The starting design was an 80-residue minibinder modelled against FliW, a flagellar assembly factor from Clostridium. It laid its third strand alongside a target strand, with its first two strands and both helices reaching the surrounding loops. Every structure and outcome here was computed, not measured.

Target sequence: MMTAEEKDKNVITFNNGLPGFESLKTFVLEDIEGSEPFKNLKSTEDENIGFVTIVPFDFKVDYEVKLTEAVINSLKIEAPEDVLILNTVTLNSDAKKITTNLKAPIIINSKNNLGYQMILDRENYSIKHPLIKE

Starting design: QSVSAEVIVTRRPDGSIFLRLLLSYLTDDGKPVFITQQLVLEEDEEEAEEELEEDGEDLVEYIEENGVESSFALMARAIQ

Here is the predicted structure of the unmutated complex.
């Protein structure tokens, strides 16, 4: 059971919401059924909305996200260690078809819990990148 | 366990298409959980919608057969 104080510490604020969910501003990261590496980015405002996420560098070590000055300024990022990057996962019954969206990383400043979802302009980054290499 | 999936198509004014799969289930202690999977498409693709609907039905069947906790543990283990 999380205390009220622990919930406040873990709340992530997206001042502009997420693409497709612009009215939802606050989220928390929660474990999914105790299954690492999955985390649920769950809305605090609509209990029906949550996104499975992973840290993309654990599955693609050369993944590159160039933060724009606008993103750096809006999230008040002061150093590289402030940055946590999460990508959404599309689940599938066939593990070889489980994918992550490399084109739309979620950027979180871990010091102040401000977040923003970028849309990258990289043609080689897929919205359906397999997590299992074959 | 009771698991369901629903596919929702939303067309945005900027021309993009949000293709969503809403997965819902109950935990062992009866708490509802909802997970939204979303793909952004540049144009209308009926085949992509059909594929996501079939994938959602297969995922529900998988979770119903294996149980929620086991299914997520199996998927998590497989991608590591």
């Amino acid at each position: 059971m999380m205390t009220a104080e622990e919930k406040d510490k873990n709340v992530i604020t997206f001042n502009n919401g997420l693409p497709g969910f612009e009215s939802l501003k606050t989220f928390v990261l929660e474990d999914i059924e105790g299954s690492e590496p999955f985390k649920n980015l769950k809305s605090t405002e609509d209990e029906n909305i949550g996104f499975v996420t992973i840290v993309p560098f654990d599955f693609k070590v050369d993944y590159e996200v160039k933060l724009t000055e606008a993103v750096i300024n809006s999230l008040k990022i002061e150093a590289p260690e402030d940055v946590l990057i999460l990508n959404t996962v599309t689940l599938n019954s066939d593990a070889k078809k489980i994918t992550t969206n490399l084109k739309a990383p979620i950027i979180i400043n871990s010091k102040n819990n401000l977040g923003y979802q970028m849309i990258l302009d990289r043609e080689n980054y897929s919205i359906k990148h397999p997590l299992i290499k074959e | 366990q009771s698991v369901s999936a629903e596919v929702i198509v939303t067309r945005r004014p900027d021309g993009s298409i949000f293709l969503r799969l809403l997965l819902s289930y109950l935990t062992d202690d009866g708490k509802p959980v909802f997970i939204t999977q979303q793909l952004v498409l540049e144009e209308d693709e009926e085949e992509a919608e059909e594929e996501l609907e079939e994938d959602g039905e297969d995922l529900v069947e998988y979770i119903e057969e294996n149980g929620v906790e086991s299914s997520f543990a199996l998927m998590a283990r497989a991608i590591q």

The binder's Thr36 hydrogen-bonded, backbone to backbone, with FliW's Gly50, and its Arg12 formed a salt bridge with FliW's Glu22. On the second helix, binder residues Met75 and Ile79 nestled into a hydrophobic patch around the target's Phe38 and Ile98.

The first step, p.Thr10Val, outperformed the start in silico and was kept. Neither residue at this first-strand position touched the target consistently, so contacts do not explain the gain, though valine generally suits strands well.

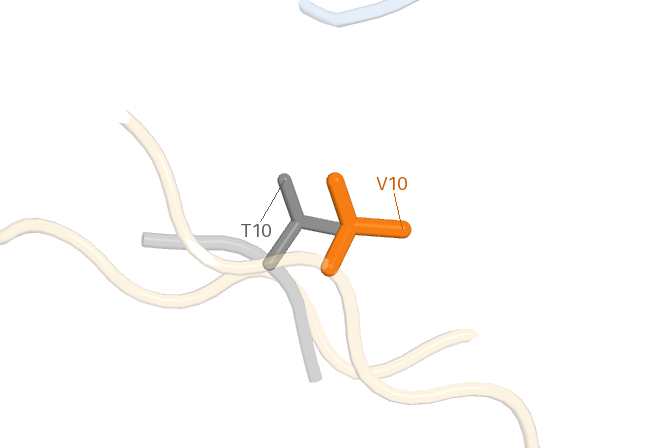
The p.Thr10Val site, with no target residue close enough to draw; in close-ups, old side chains are gray, new ones orange and target residues blue. Dashes in these pictures mark polar contacts in a single prediction; a bond that most other predictions lack is treated as absent in the text.

Next, p.Asp55Asn + p.Leu59Gln gave a far poorer predicted binder. Both original residues, on the first helix, had only grazed the target loop around Asn92, yet the variant could not be placed reliably. Losing either the charge or the hydrophobic side chain may have been responsible.

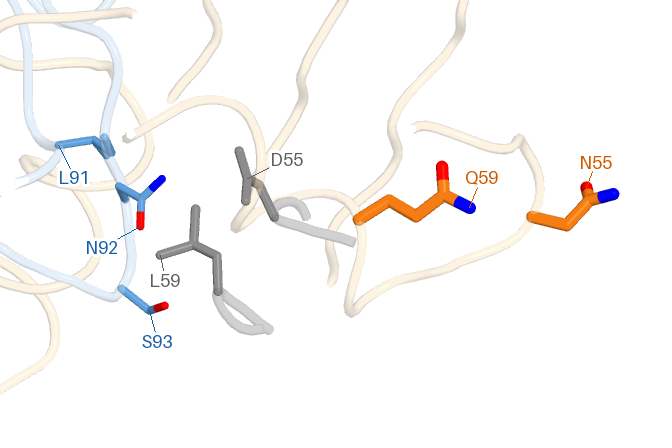
The p.Asp55Asn + p.Leu59Gln variant laid onto the earlier pose, by target Leu91, Asn92 and Ser93.

On the third strand, p.Val33Thr underperformed in silico. Valine had brushed FliW's Glu33 and Asn40, while the more polar threonine found no lasting partner. The binder's Phe34 and Phe72 also lost contacts, which a new salt bridge from its Glu51 to target Lys128 apparently did not offset.

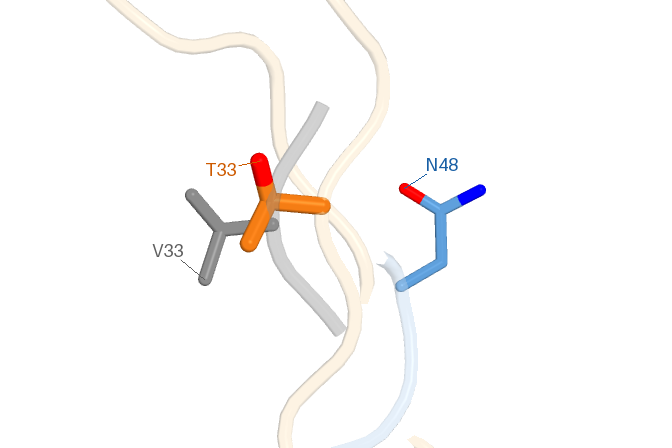
The p.Val33Thr site near target Asn48, with the old binder laid onto the new pose.

The pair p.Arg20Asn + p.Phe34Ile was predicted to stabilize the complex greatly and was carried forward. On the second strand, Arg20 had hydrogen-bonded to the backbone of target Gly20; the shorter asparagine bonded to that of Pro19. Phe34 had rested against FliW's Glu47 and Asn48, whereas isoleucine found a hydrophobic partner in Val52. The binder shifted, bringing its Val10 against target Pro19 and Gly20 and its Arg12 to the backbone of Asn16. This new seating may explain the gain, but neither change can be credited alone.

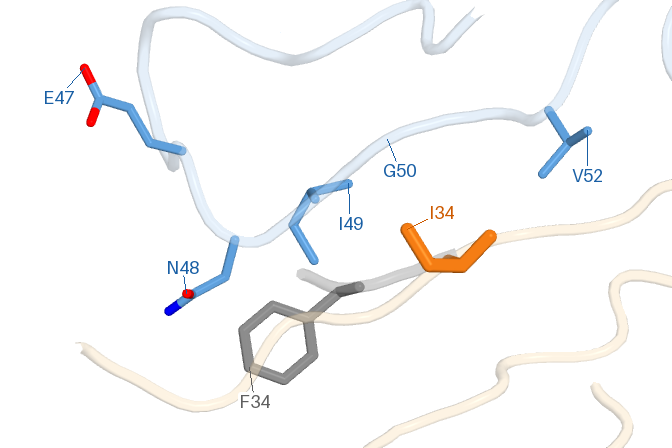
The p.Phe34Ile change among target Glu47, Asn48, Ile49, Gly50 and Val52.

With p.Thr36Val, predicted binding was about level with the best design so far, and the change was not kept. Threonine had lain against FliW's Thr90 and Leu91; valine sat by Phe21 and Phe51 and bonded through its backbone to Gly50 and Val52. The binder's Lys31 and Val33 lost their bonds to target Asn48, suggesting that the strand had traded one alignment for another.

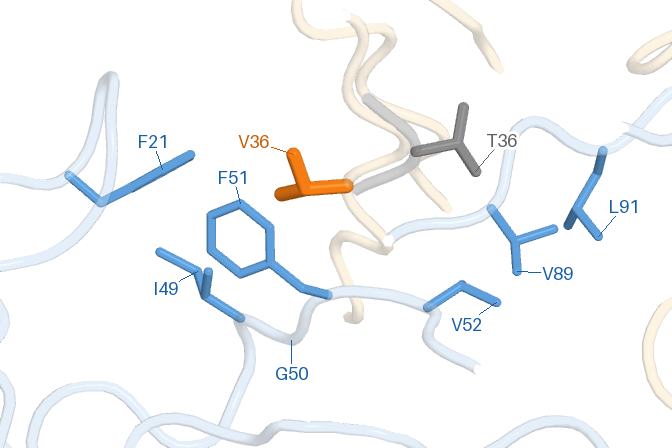
The p.Thr36Val change near target Phe21, Gly50, Phe51, Val52 and Leu91.

Likewise, p.Ile34Tyr + p.Gln37Asn made little difference in silico and was set aside. Tyrosine kept the contact with target Val52 and added Asn40. Asparagine preserved glutamine's hydrogen bonds to FliW's Thr88 and Gln117, though not those to Val89 and Thr90, so a shorter amide seemed workable.

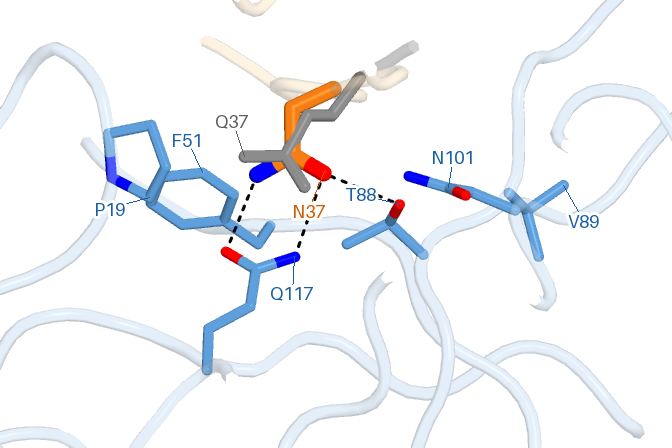
The p.Gln37Asn change beside target Thr88, Val89, Asn101 and Gln117.

The combination p.Phe18Tyr + p.Lys31Arg was predicted to destabilize the complex severely. Phe18 had fitted among FliW's Pro19, Ala104 and Ile119, a nonpolar site that may not welcome a hydroxyl, and tyrosine retained only Pro19. In the binder's loop, Arg31 lost lysine's backbone bond to target Asn48 and lay near the like-charged Lys42. Either could have driven the accompanying shift in pose.

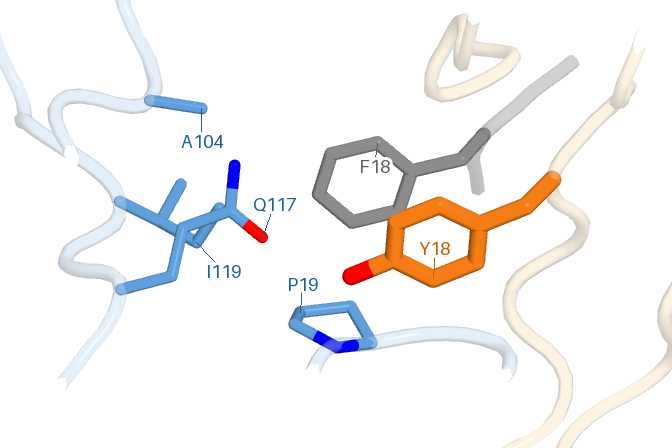
The p.Phe18Tyr change among target Pro19, Ala104, Gln117 and Ile119.

Around the second helix, p.Ala73Asn + p.Gln80Phe made a poorer predicted binder. Asparagine added a hydrogen bond to the backbone of FliW's Gly34, but the terminal phenylalanine lost glutamine's hold on Glu36 and Pro37. The binder's Ile79 also left target Phe59 and Ile98, so the helix end may have loosened.

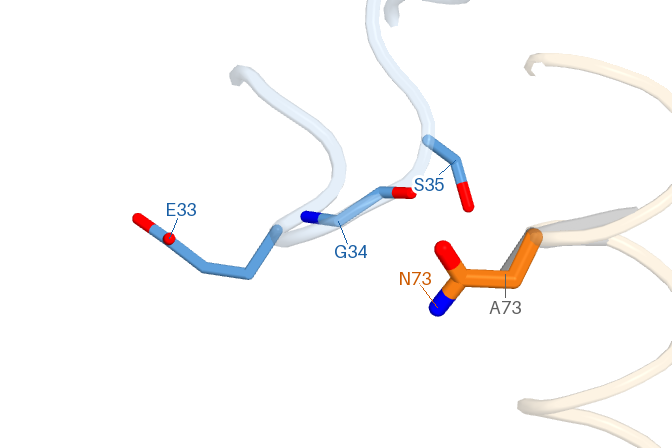
The p.Ala73Asn change next to target Glu33, Gly34 and Ser35.

In the same helix, p.Met75Leu underperformed in silico. Both side chains touched FliW's Phe38 and Leu91, but leucine met Val52 in place of Ile98. Flexible, unbranched methionine probably fits this patch more comfortably.

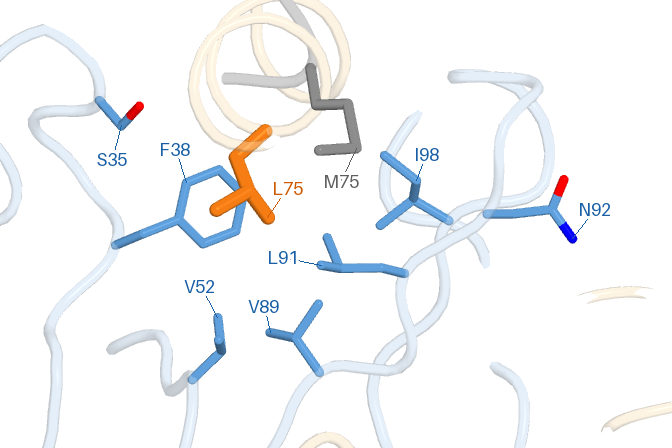
The p.Met75Leu change among target Phe38, Val52, Leu91 and Ile98.

Predicted binding fell sharply with p.Ser16Phe. This second-strand serine had only skimmed FliW's Ile119, and phenylalanine pressed against it. However, the binder shifted and its Arg12 lost target Asn16, Pro19 and Glu22, as though the ring had levered that edge away.

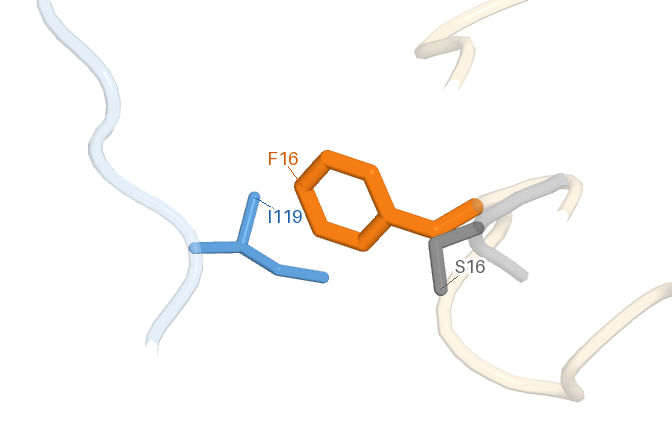
The p.Ser16Phe change beside target Ile119.

Then p.Val33Thr + p.Phe72Leu outperformed the best design so far in silico and replaced it. Threonine preserved valine's backbone bonds to FliW's Asn48 and Gly50 and its contact with Ile49. On the second helix, leucine touched target Leu91 more lightly than phenylalanine had. Elsewhere, binder Ser16 settled against target Ile119, and binder Leu39 against Asn101. Thr33 alone had been unfavorable in the earlier pose, so the gain could reflect its new surroundings, Leu72, or both.

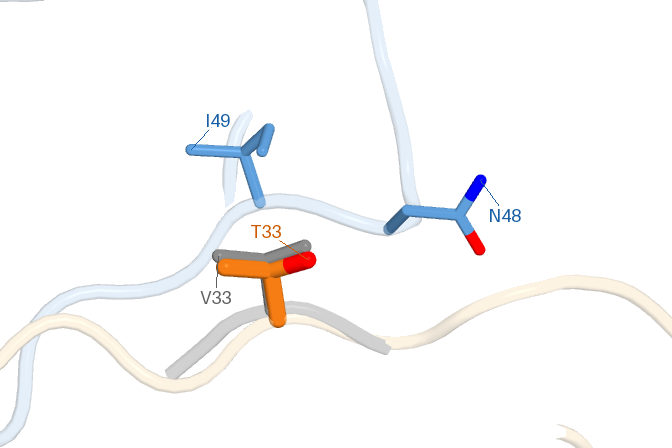
The p.Val33Thr change alongside target Asn48 and Ile49.

The change p.Ser16Leu produced a much poorer predicted binder. Leucine touched FliW's Ile119 just as serine had, but the binder's Val10 and Arg12 lost their grip on target Pro19. Together with the phenylalanine result, this suggests that the position has little room for bulk.

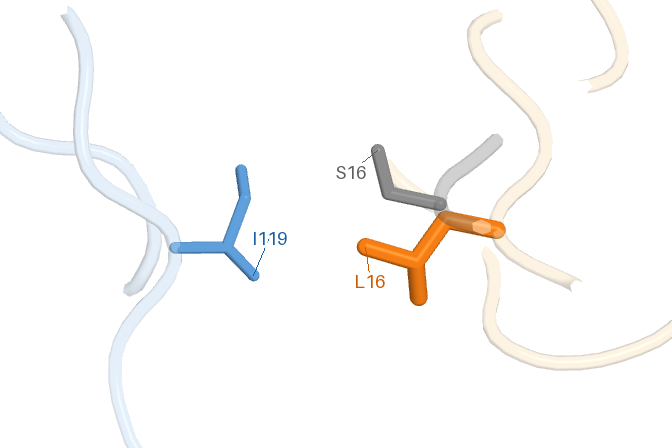
The p.Ser16Leu change beside target Ile119.

With p.Ala73Arg, the prediction was essentially unchanged, and alanine stayed. The backbone bond to FliW's Ser35 survived, and arginine also leaned on Gly34. A bond made by the backbone may leave the side chain fairly free to vary.

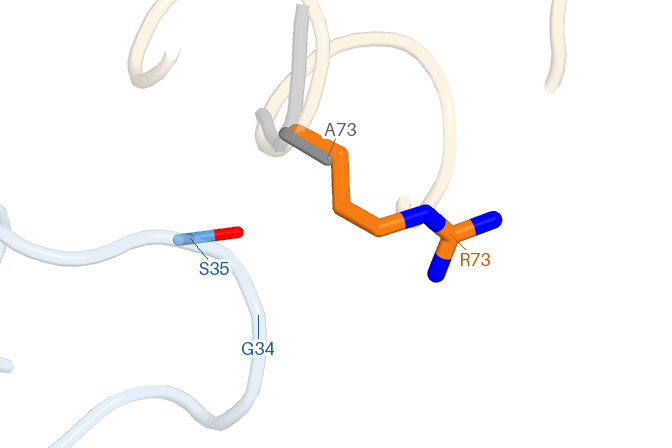
The p.Ala73Arg change by target Gly34 and Ser35.

The pair p.Lys31Asn + p.Thr33Pro underperformed badly in silico. Asparagine lost lysine's backbone bond to FliW's Asn48, and proline, though it touched Asn48, lost threonine's bonds to that residue and Gly50. Proline lacks a backbone amide hydrogen, making it a plausible culprit in a paired strand, but it was not tested alone.

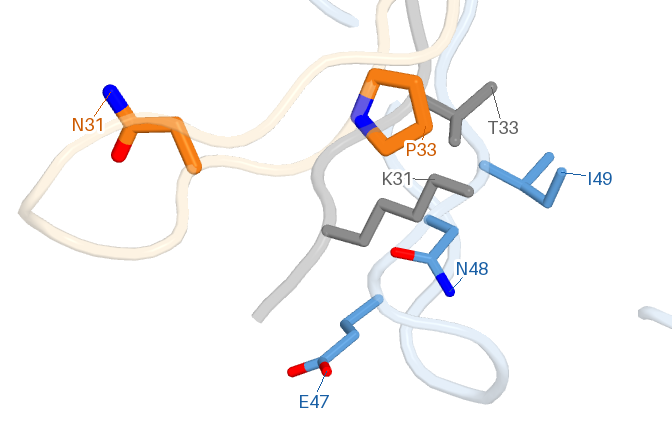
The p.Lys31Asn + p.Thr33Pro changes near target Glu47, Asn48 and Ile49.

Combining p.Thr36Val + p.Ala76Tyr was predicted to destabilize the complex. Valine again moved from threonine's site to the target strand around Gly50. On the second helix, tyrosine extended alanine's contacts with FliW's Ser35 and Phe38 to Ile32 and Leu91. The pose shifted, however, and binder Phe18 lost target Ala104.

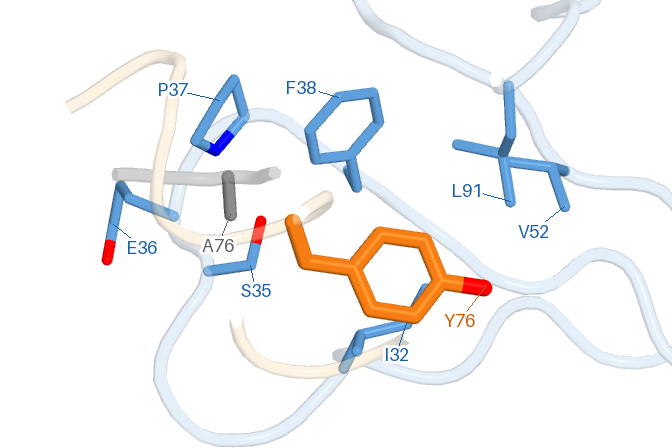
The p.Ala76Tyr change among target Ile32, Ser35, Phe38 and Leu91.

Tried alone on the best design so far, p.Thr36Val was a poorer predicted binder, although it had been neutral earlier. Valine left FliW's Thr90 and Leu91 to pair with Gly50 and Val52, while binder Ser16 and Phe18 lost target Ile119 and Ala104, respectively. Realigning the strand perhaps cost more now that the second strand was better seated.

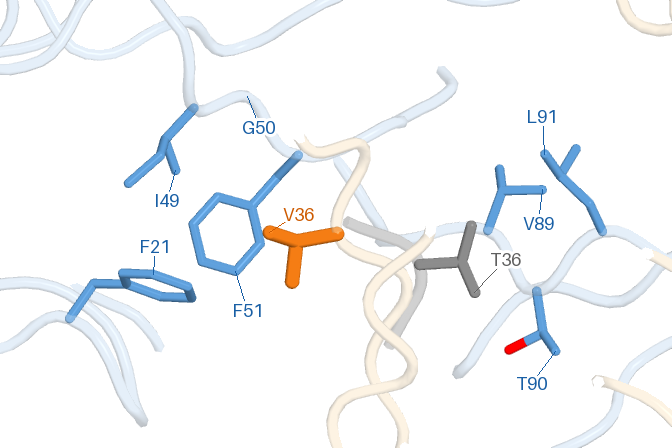
The p.Thr36Val change near target Phe21, Gly50, Phe51, Thr90 and Leu91.

The variant p.Leu22Glu + p.Thr36Val also underperformed in silico. Valine repeated its move toward FliW's Gly50, and on the second strand, glutamate made only glancing contact with target Phe21, where leucine had rested. A charge is an unlikely match for that ring, but Val36 was already unfavorable, leaving glutamate's share unclear.

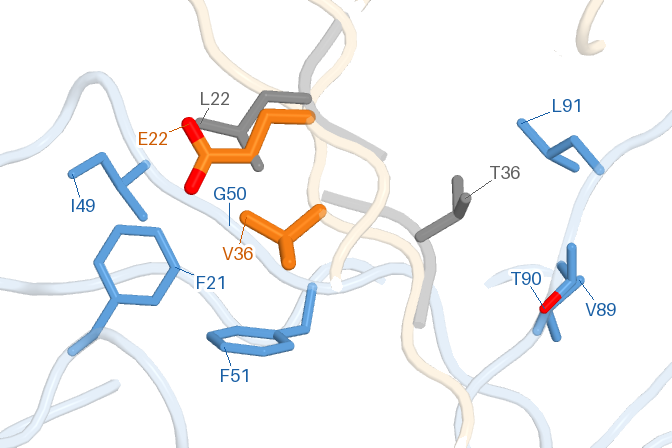
The p.Leu22Glu + p.Thr36Val changes near target Phe21, Gly50, Phe51 and Leu91.

On the first helix, p.Asp55Arg + p.Leu59Ser was predicted to be strongly destabilizing. Aspartate had hydrogen-bonded to FliW's Asn92, and leucine had lain against Leu91 and Ser93. As when this pair was replaced before, no reliable binding pose emerged, suggesting that at least one of them helps anchor or shape the binder.

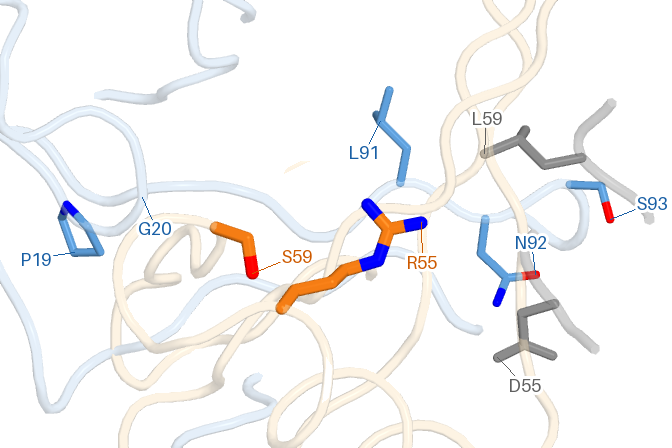
The p.Asp55Arg + p.Leu59Ser variant laid onto the earlier pose, near target Leu91, Asn92 and Ser93.

The change p.Ala76Phe gave a poorer predicted binder. The ring kept alanine's contacts with FliW's Ser35 and Phe38 and added Ile32 and Val52, but binder Leu59 lost target Leu91, and binder Ser16 lost Ile119. Extra bulk here may have propped the rest of the interface open.

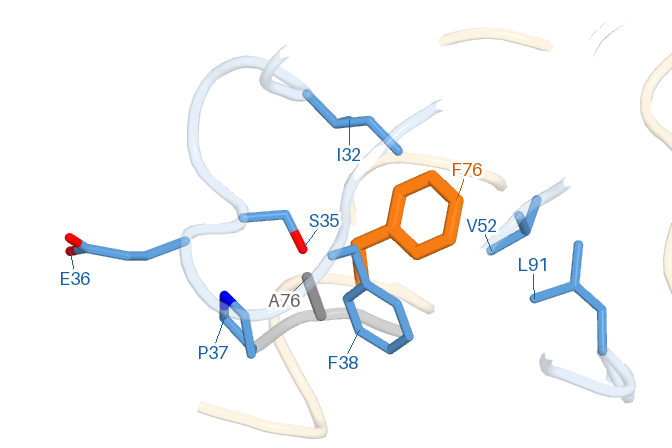
The p.Ala76Phe change among target Ile32, Ser35, Phe38 and Val52.

The best design overall carried p.Thr10Val + p.Arg20Asn + p.Val33Thr + p.Phe34Ile + p.Phe72Leu. It far outperformed the start in silico, with a confidently modelled interface.

Final design: QSVSAEVIVVRRPDGSIFLNLLLSYLTDDGKPTIITQQLVLEEDEEEAEEELEEDGEDLVEYIEENGVESSLALMARAIQ

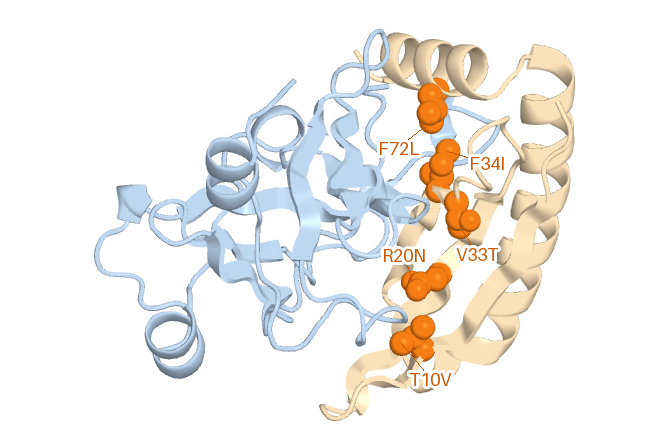
The final complex, with FliW pale blue, the binder pale orange and the side chains that differ from the start as orange spheres.

Against FliW, the predictions favor a binder strand whose Thr33 and Ile35 pair with the target backbone at Asn48, Gly50 and Val52, followed by threonine at 36 and an amide at 37 that reaches target Thr88 and Gln117. Around FliW's Pro19, the favored binder offers hydrophobic Val10 and Phe18, a short polar Asn20, an Arg12 that meets target Glu22, and a small residue at 16. Its helices keep Asp55 and Leu59 at the target's Leu91 to Ser93 loop, and Met75, a small Ala76 and Ile79 on the Phe38 patch.

The predictions disfavor bulk at binder positions 16 and 76, leucine at 75, valine at 36 and replacing Asp55 and Leu59 together. Proline at 33 and tyrosine at 18 are also suspect, though each was tested only in a pair. Larger side chains often added local contacts while costing distant ones, so the models favor residues that let the strands and helices all sit against FliW at once.